The target was a DUF2188 domain-containing protein from Streptomyces.

Target sequence: METQRYTIGKRDEEGFYPVTVDQTPAGTVHRRHGSWYATMPGHPVQRAADRHQAAAHLVTLIDQGKRPPSPLRPPSTHPPTGCAPP

Starting antibody Fv, each chain numbered sequentially: VH: QVQLQESGPGLVKPSETLSLTCTVSGGLMSDSIWSWIRQPPGKGLEWIGYISVNGDPEYNPSLKSRVTISVDTAKNQFSLNLNSVTAADTAVYYCARSGYGTSGKTNDTPLIDVWGQGTPVTVSS VL: DIVMTQSPLSLPVTPGEPASMSCRSSQSLLHPFFGLQLDWYLQKPGQSPQLLIYLASNRFSGVSDRFSGSGSGTNFTLKISRVEAEDVGVYYCMQSILDSFTFGPGTKVDIK

Predicted complex (target, then binder):
């Protein structure tokens, strides 16, 4: 039995797919250079091999008690936290 | 230590298909993208395309209509097919790996960090 | 499409002296998440290319600290603080801001 805690929505004009975890917005995933990246505003980006593994990173962040900033704000076109080196 | 070896015919007739295989040794093809790059005699490097292990390719727009890259992870190989070749396709062909880092260090950008020795291909009647 | 240019195309050097070369792109290589998407490669005579500098300024593992990269936006520089005979070859910059990669035409470094 496969139970999916996230939903990957429709790609936006900038190439980002919104992701909800337990029906609450958690961030986005997007593809670049054959990899997928999960972004949660205020947190470093995380790389994965496919969109589902990238979305699973957002589930992990939610389970660690991390949340996108509140109130909800539009995703920045300039990601503030993804610039930190790993 | 990952090593790459190109193989295939060194001579291809005009209008035919150039077919090359890259065999990966010293490691598995996971978590990387795998590129083909060529260099005509006396000229610079030209990126042809890459493929992920999930079979998701990206191609140089100037070659896209004639190129196919495929991957066979069970054989630890990836391949290049270039259709309808002409003398302009004469070059040394390299296969290469773009990795994301090593144990204990993570890089968010793929880097072309392993290159094959290159195999010369001549397109001639 | 991104046009990459390099200058000079031919750079004669004297061992022991510094050397400098540049790379320009037709559009910015600054990615908002991943930084400056510009890498440098060296192809020594008769050899395959090798990675020298990634993300404009980071030396790849095993690369001598005589090499340094810098730049911003569309203009990038590679410097060799003190040229050695083993530095002879063609230096290529490469953009990775797009999903498709593009190499510059190369700067050929030779001993005078």
């Amino acid at each position: 039995m496969e139970t999916q805690r996230y939903t990957i929505g429709k790609r936006d004009e900038e190439g980002f797919y919104p992701v909800t975890v337990d029906q609450t917005p958690a961030g986005t995933v997007h593809r670049r250079h054959g990899s997928w990246y999960a972004t949660m505003p205020g947190h470093p980006v995380q790389r994965a091999a496919d969109r589902h593994q990238a979305a699973a990173h957002l589930v992990t962040l939610i389970d660690q008690g991390k949340r996108p900033p509140s109130p909800l704000r539009p995703p920045s076109t300039h990601p503030p936290t993804g610039c930190a080196p790993p | 230590q990952v090593q790459l070896q190109e193989s295939g015919p060194g001579l291809v007739k005009p209008s035919e298909t150039l077919s090359l295989t890259c065999t990966v040794s010293g490691g598995l093809m996971s978590d990387s993208i795998w590129s083909w790059i060529r260099q005509p005699p006396g000229k610079g490097l030209e990126w042809i395309g890459y493929i992920s292990v999930n079979g998701d390719p990206e191609y140089n727009p100037s070659l896209k209509s004639r190129v196919t890259i495929s991957v066979d992870t069970a054989k630890n190989q990836f391949s290049l097919n270039l259709n309808s070749v002409t003398a302009a396709d004469t070059a040394v062909y390299y296969c290469a790996r773009s990795g994301y880092g090593t144990s204990g260090k993570t890089n968010d950008t793929p880097l072309i960090d392993v290159w094959g020795q290159g195999t010369p291909v001549t397109v001639s009647s | 499409d991104i046009v990459m240019t390099q200058s000079p195309l031919s750079l004669p050097v004297t061992p022991g002296e510094p050397a400098s070369m540049s790379c320009r792109s037709s559009q910015s290589l600054l990615h908002p998440f991943f930084g400056l998407q510009l890498d440098w490669y060296l192809q020594k005579p008769g050899q395959s290319p090798q990675l020298l500098i990634y993300l404009a300024s980071n030396r790849f593992s095993g690369v001598s600290d005589r090499f340094s990269g810098s730049g911003s936006g569309t203009n990038f520089t590679l410097k060799i603080s003190r040229v050695e005979a083993e530095d002879v070859g063609v230096y290529y910059c490469m953009q990775s801001i797009l999903d498709s990669f593009t190499f510059g035409p190369g700067t050929k470094v030779d001993i005078k």

Every structure and outcome here was predicted by computer and judged at the binding interface, with nothing measured.

## Mutant 1

We began with L:I97E, in CDR-L3. (H: and L: mark the antibody's heavy and light chains, and residues without a prefix are the target's.) The starting antibody could not be placed reliably, so L:Ile97 had no known partner. Against the target, the mutant was a predicted improvement and became the incumbent. L:Glu97 formed a salt bridge and a backbone hydrogen bond with Arg32. Pairing an acid with that arginine probably helped anchor the antibody.

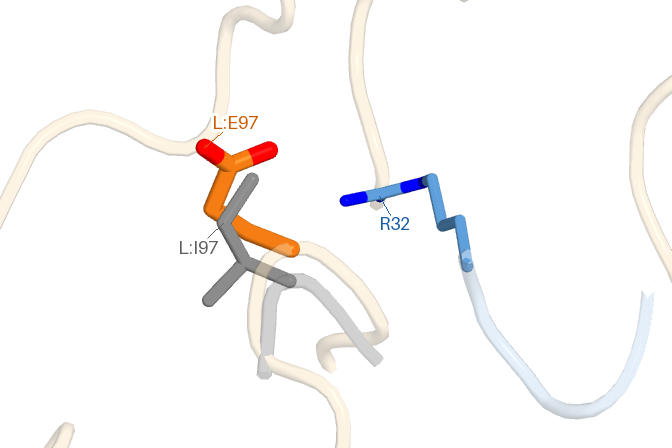
L:I97E beside Arg32, with the old side chain gray, the new one orange and the target blue. Here and below, any dashes link polar atoms that lie close in one sampled model; some don't hold up in repeat predictions, and the text doesn't count them.

## Mutant 2

H:I33L changed a CDR-H1 isoleucine that rested against the target's His33. The predicted affinity roughly equaled the incumbent's, so the isoleucine stayed. Leucine lay against the same ring, suggesting that either hydrocarbon shape could serve.

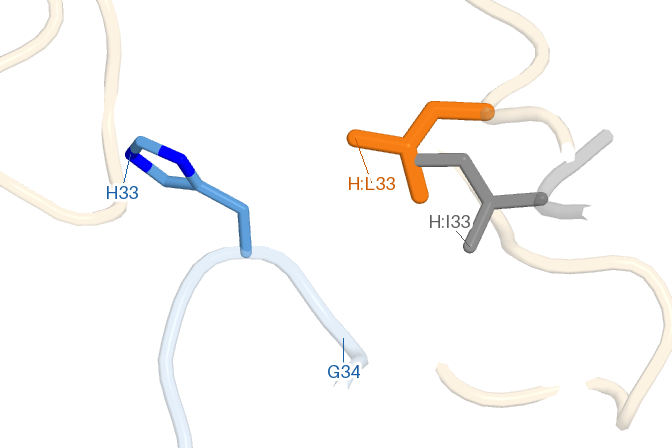
H:I33L with the target's His33 and Gly34.

## Mutant 3

H:I33Q + L:D99S revisited that neighbor of His33 and replaced a CDR-L3 aspartate that grazed Arg32 and His33. In our computational screen, the pair was predicted to weaken binding sharply, and it was dropped. No credible pose remained. Either a polar amide on a packing surface or the loss of an acid near Arg32 could have been responsible.

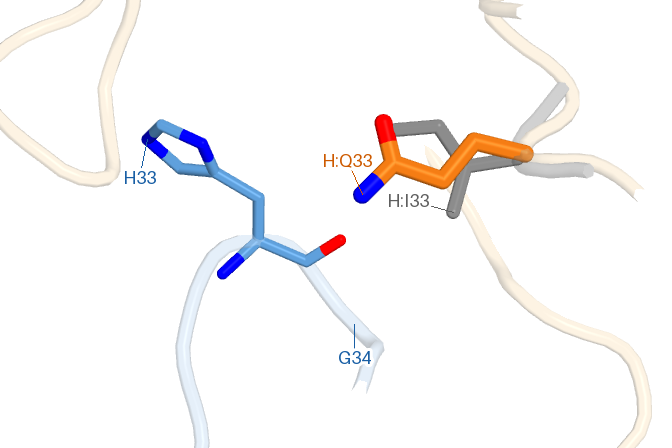
H:I33Q laid onto the incumbent's pose, near His33 and Gly34.

## Mutant 4

In H:T102S + L:D99E, the CDR-H3 threonine had no lasting target contact, while the aspartate only brushed Arg32 and His33. Modeling suggested that the binder gained affinity, and both mutations were carried forward. H:Ser102 remained free, but L:Glu99 packed against Arg32 and His33 and hydrogen-bonded to the His33 backbone. Glutamate's extra reach was a plausible explanation, although it was never tested alone.

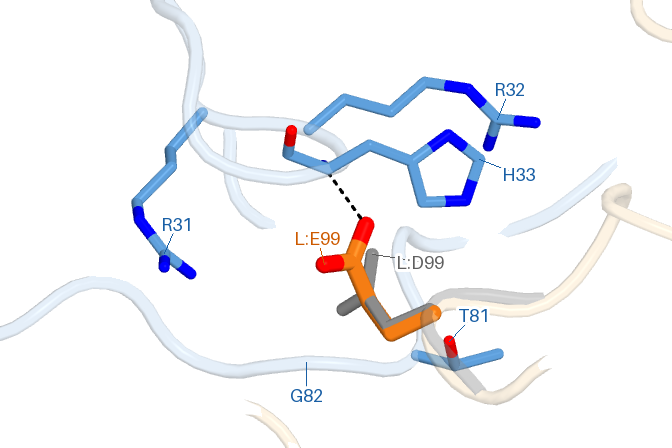
L:D99E, with the old binder laid onto the new pose, near Arg31, Arg32 and His33.

## Mutant 5

L:S28R + L:F33L altered CDR-L1, where the serine stood clear of the target and the phenylalanine nestled against Phe16, His30, Thr39 and Val45. Predicted binding stayed about where it was, and so did the incumbent. L:Arg28 found no partner, and L:Leu33 merely skimmed His30 and Thr39. Meanwhile, L:Glu99 gained a salt bridge to Arg31, which may have offset the thinner packing.

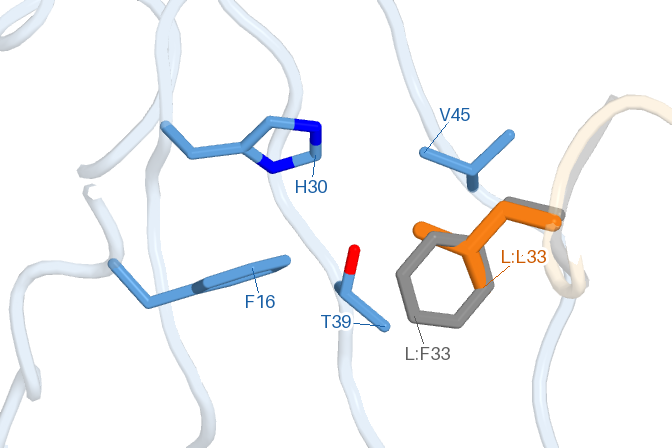
L:F33L among Phe16, His30, Thr39 and Val45.

## Mutant 6

H:D31Y + H:D108Y replaced the CDR-H1 aspartate that formed a salt bridge with Arg47 and the CDR-H3 aspartate whose backbone hydrogen-bonded to Tyr37. Benchmarked against the incumbent, the mutant ranked far lower for predicted binding and was discarded.

H:Tyr31 made a backbone hydrogen bond to Arg47 and leaned on Ala49, while H:Tyr108 packed against Tyr37 and Arg47. The earlier salt bridge and Tyr37 bond were gone, and L:Phe33 left His30. Aromatic bulk apparently could not make up for those losses.

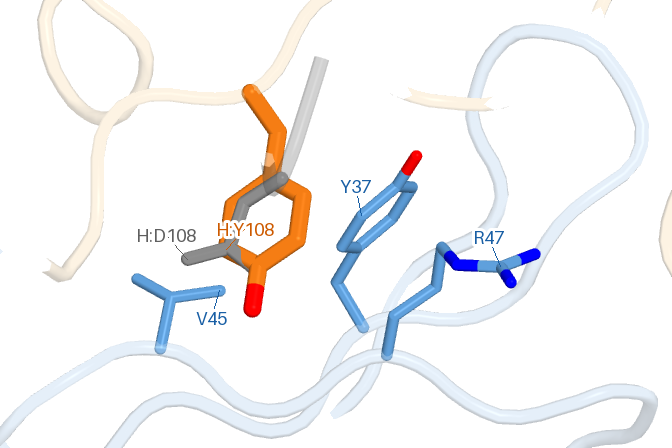
H:D108Y with Tyr37, Val45 and Arg47.

## Mutant 7

L:E97D + L:F101I shortened the acid paired with Arg32 and replaced a CDR-L3 ring lying against His33. The result was a large predicted regression, and the incumbent stood. The model could no longer settle on a pose. Aspartate may have fallen short of the arginine, or isoleucine may have fitted the histidine poorly.

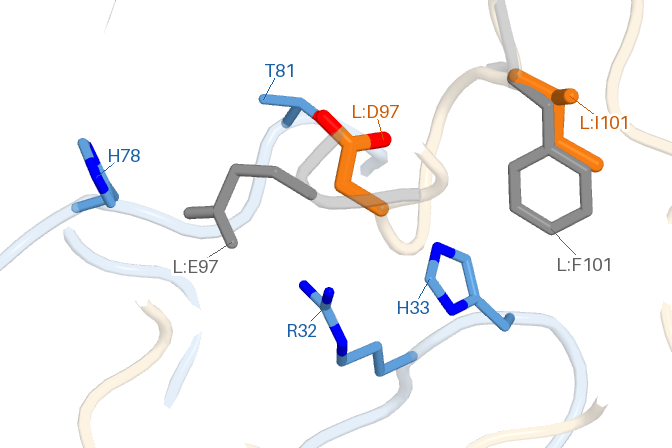
L:E97D + L:F101I laid onto the incumbent's pose, near Arg32, His33, His78 and Thr81.

## Mutant 8

H:S52L + H:Y100F changed a CDR-H2 serine just touching Gly34 and a CDR-H3 tyrosine that hydrogen-bonded to Ser35 and packed against Arg47. Predicted affinity trailed the incumbent's by a wide margin, so neither mutation was kept. Again there was no trustworthy pose. Both mutations removed a hydroxyl, and leucine might also have crowded Gly34, but their effects could not be separated.

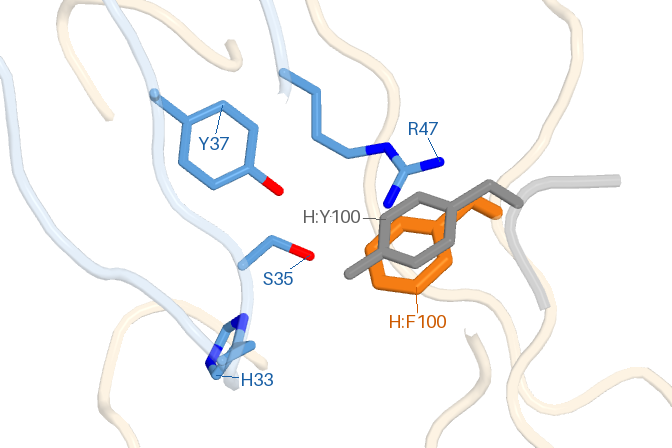
H:Y100F with His33, Ser35, Tyr37 and Arg47.

## Mutant 9

L:S28G + L:S96Y replaced the idle CDR-L1 serine and a CDR-L3 serine whose backbone hydrogen-bonded to Arg32 and His33. Our screen predicted weaker binding, and the pair was set aside. L:Gly28 made no contact, while L:Tyr96 kept the backbone bonds and added packing against His33. The contacts did not explain the decline.

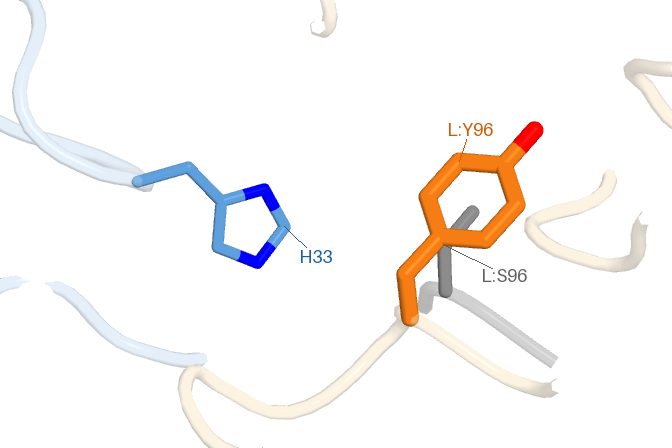
L:S96Y beside the target's His33.

## Mutant 10

H:D108P + L:Q37N involved the backbone partner of Tyr37 and a CDR-L1 glutamine hydrogen-bonded to Arg32. Modeling suggested that the binder lost affinity, leaving the incumbent in place. Proline preserved the bond to Tyr37, but L:Asn37 hardly reached Arg32, and L:Phe34 came away from Val45. The shorter amide was the likelier culprit.

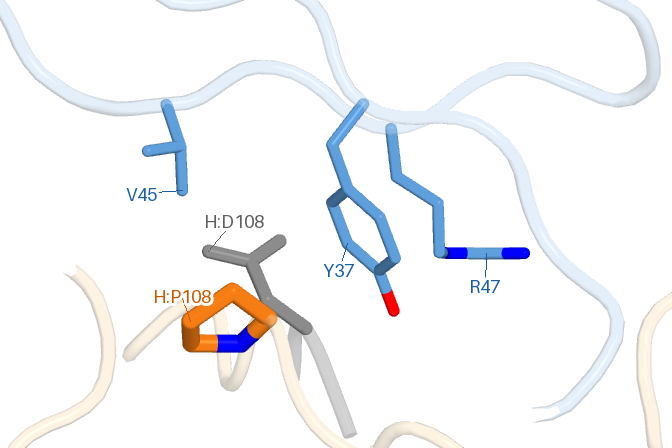
H:D108P near Tyr37, Val45 and Arg47.

## Mutant 11

H:Y100F + H:P110S returned to the tyrosine touching Ser35 and Arg47, along with a CDR-H3 proline that lay against His33. Predicted binding went down, and we kept the incumbent.

H:Phe100 still packed against Arg47 but had no hydroxyl for Ser35, and H:Ser110 lost hold of His33. The H:Asp108 bond to Tyr37 also disappeared, although L:Glu99 picked up a salt bridge to Arg31. Either mutation could have loosened the loop's grip.

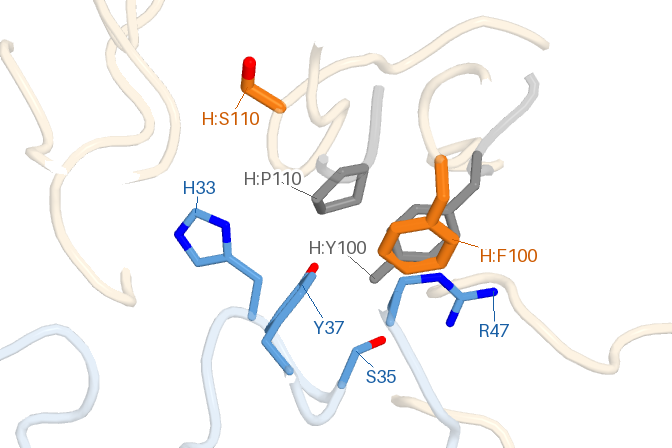
H:Y100F + H:P110S with His33, Ser35, Tyr37 and Arg47.

## Mutant 12

L:L30K + L:F101M exchanged a CDR-L1 leucine with no steady contact and the phenylalanine beside His33. Compared with the incumbent, the mutant ranked lower for predicted binding and went no further.

L:Lys30 engaged nothing, and methionine still packed against His33. H:Ile33 and H:Tyr50 even gained packing against Gly34, with the tyrosine also bonding to its backbone. Contacts thus offered little explanation, though His33 might prefer a flat ring, or the added positive charge might clash with this arginine-rich site.

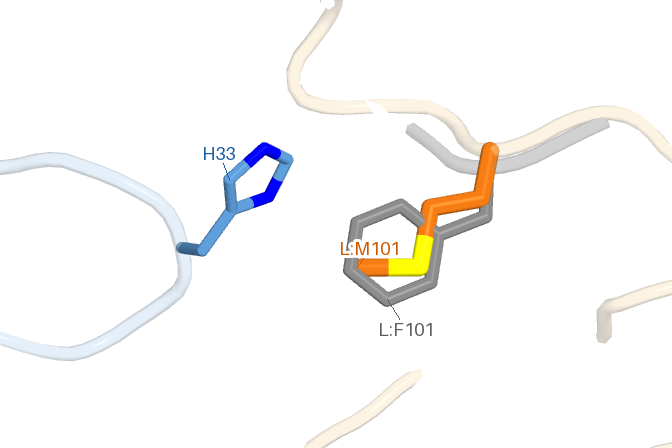
L:F101M, with the old binder laid onto the new pose, beside His33.

## Mutant 13

Next came H:I33L + H:N107A. In this incumbent, the isoleucine only grazed His33 and Gly34, and the CDR-H3 asparagine brushed Arg47. The mutant was a predicted improvement and took over as incumbent. H:Leu33 settled against His33, and H:Ala107 lightly touched Val45. Leucine alone had been neutral earlier, which hinted that the small, nonpolar alanine helped, but the background had since changed.

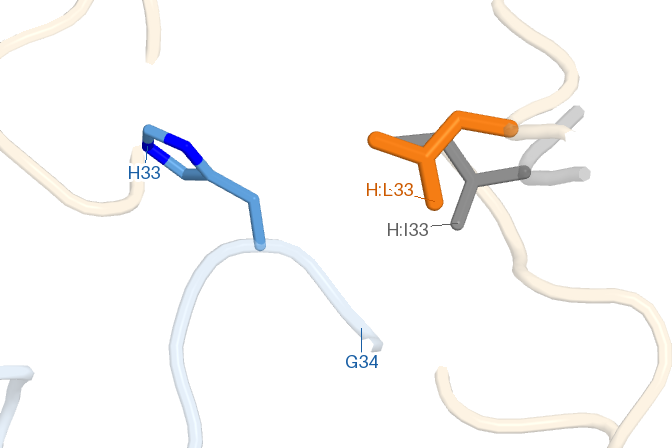
H:I33L next to His33 and Gly34.

## Mutant 14

H:D108P was then tried alone, replacing the aspartate whose backbone bonded to Tyr37. Its predicted affinity about matched the incumbent's, and it was not adopted. The backbone bond survived, while L:Phe33 lost its packing against His30. The aspartate side chain therefore seemed dispensable, which cast more suspicion on L:Q37N in mutant 10.

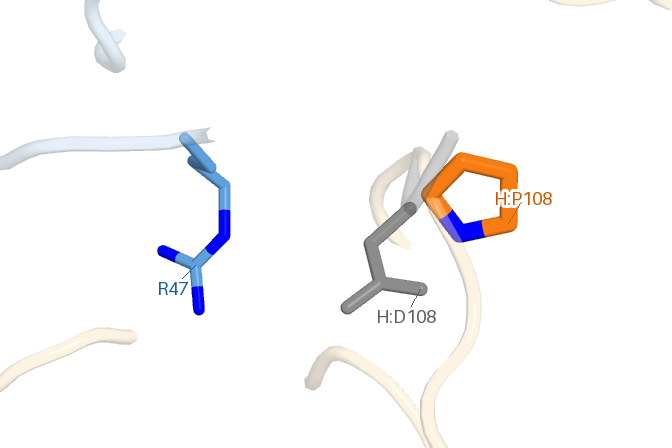
H:D108P beside Arg47.

## Mutant 15

H:K105D + H:D108P combined that replacement of Tyr37's partner with a charge reversal at a CDR-H3 lysine lacking steady target contact. The screen predicted stronger binding, and both mutations entered the incumbent.

H:Pro108 kept the Tyr37 bond and now packed against Arg47, although L:Phe34 lost Val45. H:Asp105 had no stable partner. Because proline alone had been neutral in the same background, the gain appeared to require H:K105D, perhaps through longer-range attraction to the target's arginines or a shift in the loop.

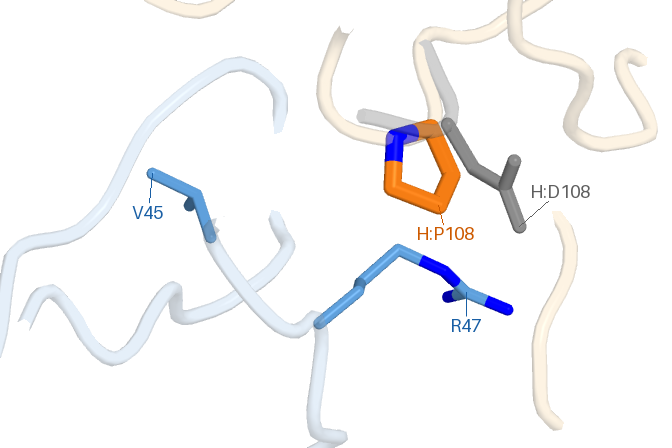
H:D108P with Val45 and Arg47.

## Mutant 16

H:T109G removed a CDR-H3 side chain that lightly touched His33 and Tyr37. Modeling suggested a loss of affinity, so the threonine stayed.

Glycine only brushed Tyr37. H:Pro108 lost its bond to that residue, and H:Tyr100 traded its Ser35 hydrogen bond for packing there and a bond to the His33 backbone. L:Phe33 left His30, while L:Phe34 regained Val45. Such scattered changes suggested that threonine had helped hold the loop in shape.

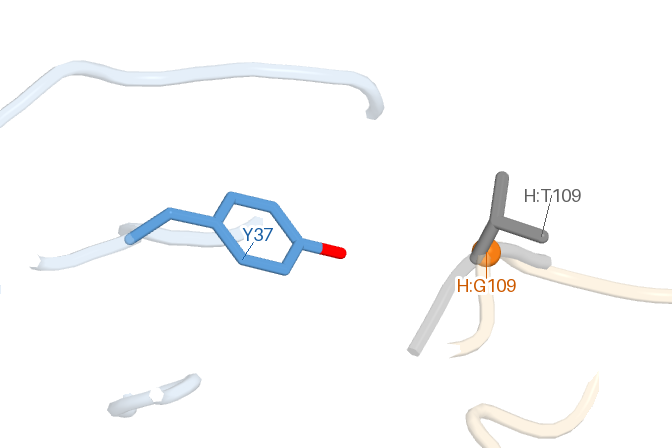
H:T109G, with the old binder laid onto the new pose, near Tyr37.

## What the target favored

The best design was mutant 15, carrying H:I33L + H:T102S + H:K105D + H:N107A + H:D108P + L:I97E + L:D99E. Its predicted binding was far better than the starting antibody's, with moderate confidence in the modeled interface.

Final sequence: VH: QVQLQESGPGLVKPSETLSLTCTVSGGLMSDSLWSWIRQPPGKGLEWIGYISVNGDPEYNPSLKSRVTISVDTAKNQFSLNLNSVTAADTAVYYCARSGYGSSGDTAPTPLIDVWGQGTPVTVSS VL: DIVMTQSPLSLPVTPGEPASMSCRSSQSLLHPFFGLQLDWYLQKPGQSPQLLIYLASNRFSGVSDRFSGSGSGTNFTLKISRVEAEDVGVYYCMQSELESFTFGPGTKVDIK

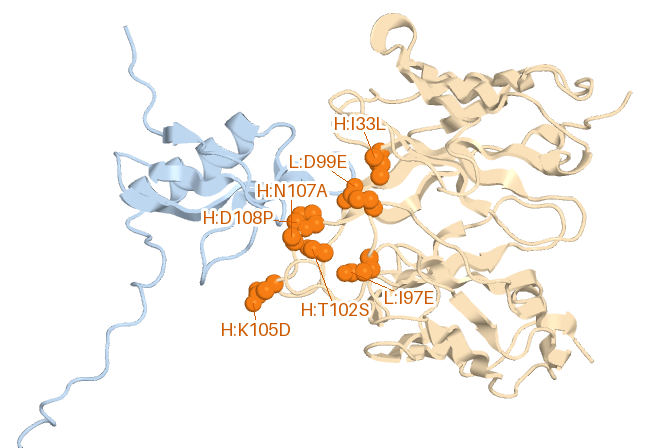
The final complex, with the target pale blue, the binder pale orange and side chains that differ from the start as orange spheres.

The predictions favored acidic and polar partners with enough reach for Arg32: L:Glu97, the clearest single gain, supported by L:Glu99 and L:Gln37. Backbone hydrogen bonds from CDR-L3 positions 96 to 98 held Arg32 and His33. Around the His33 ring, the models favored nonpolar and aromatic packing from H:Leu33, H:Tyr50, H:Pro110 and L:Phe101.

Arg47 was met by an acid at H:Asp31 and by packing from H:Tyr100 and H:Pro108. Hydroxyls on H:Ser52 and H:Tyr100 suited the Gly34 backbone and Ser35, respectively. Near Tyr37, the predictions favored compact H:Ala107 and H:Pro108, supported by H:Thr109, with an acid at H:105 even without direct contact. L:Phe33 covered the patch around Phe16 and Val45, though leucine was tolerated in one pairing.

The predictions argued against glycine at H:109. Less certainly, since these mutations came in pairs, they also disfavored shortening Arg32's partners, stripping those hydroxyls, disturbing the packing around His33 with polar or non-aromatic replacements, and putting bulky tyrosines at H:31, H:108 or L:96.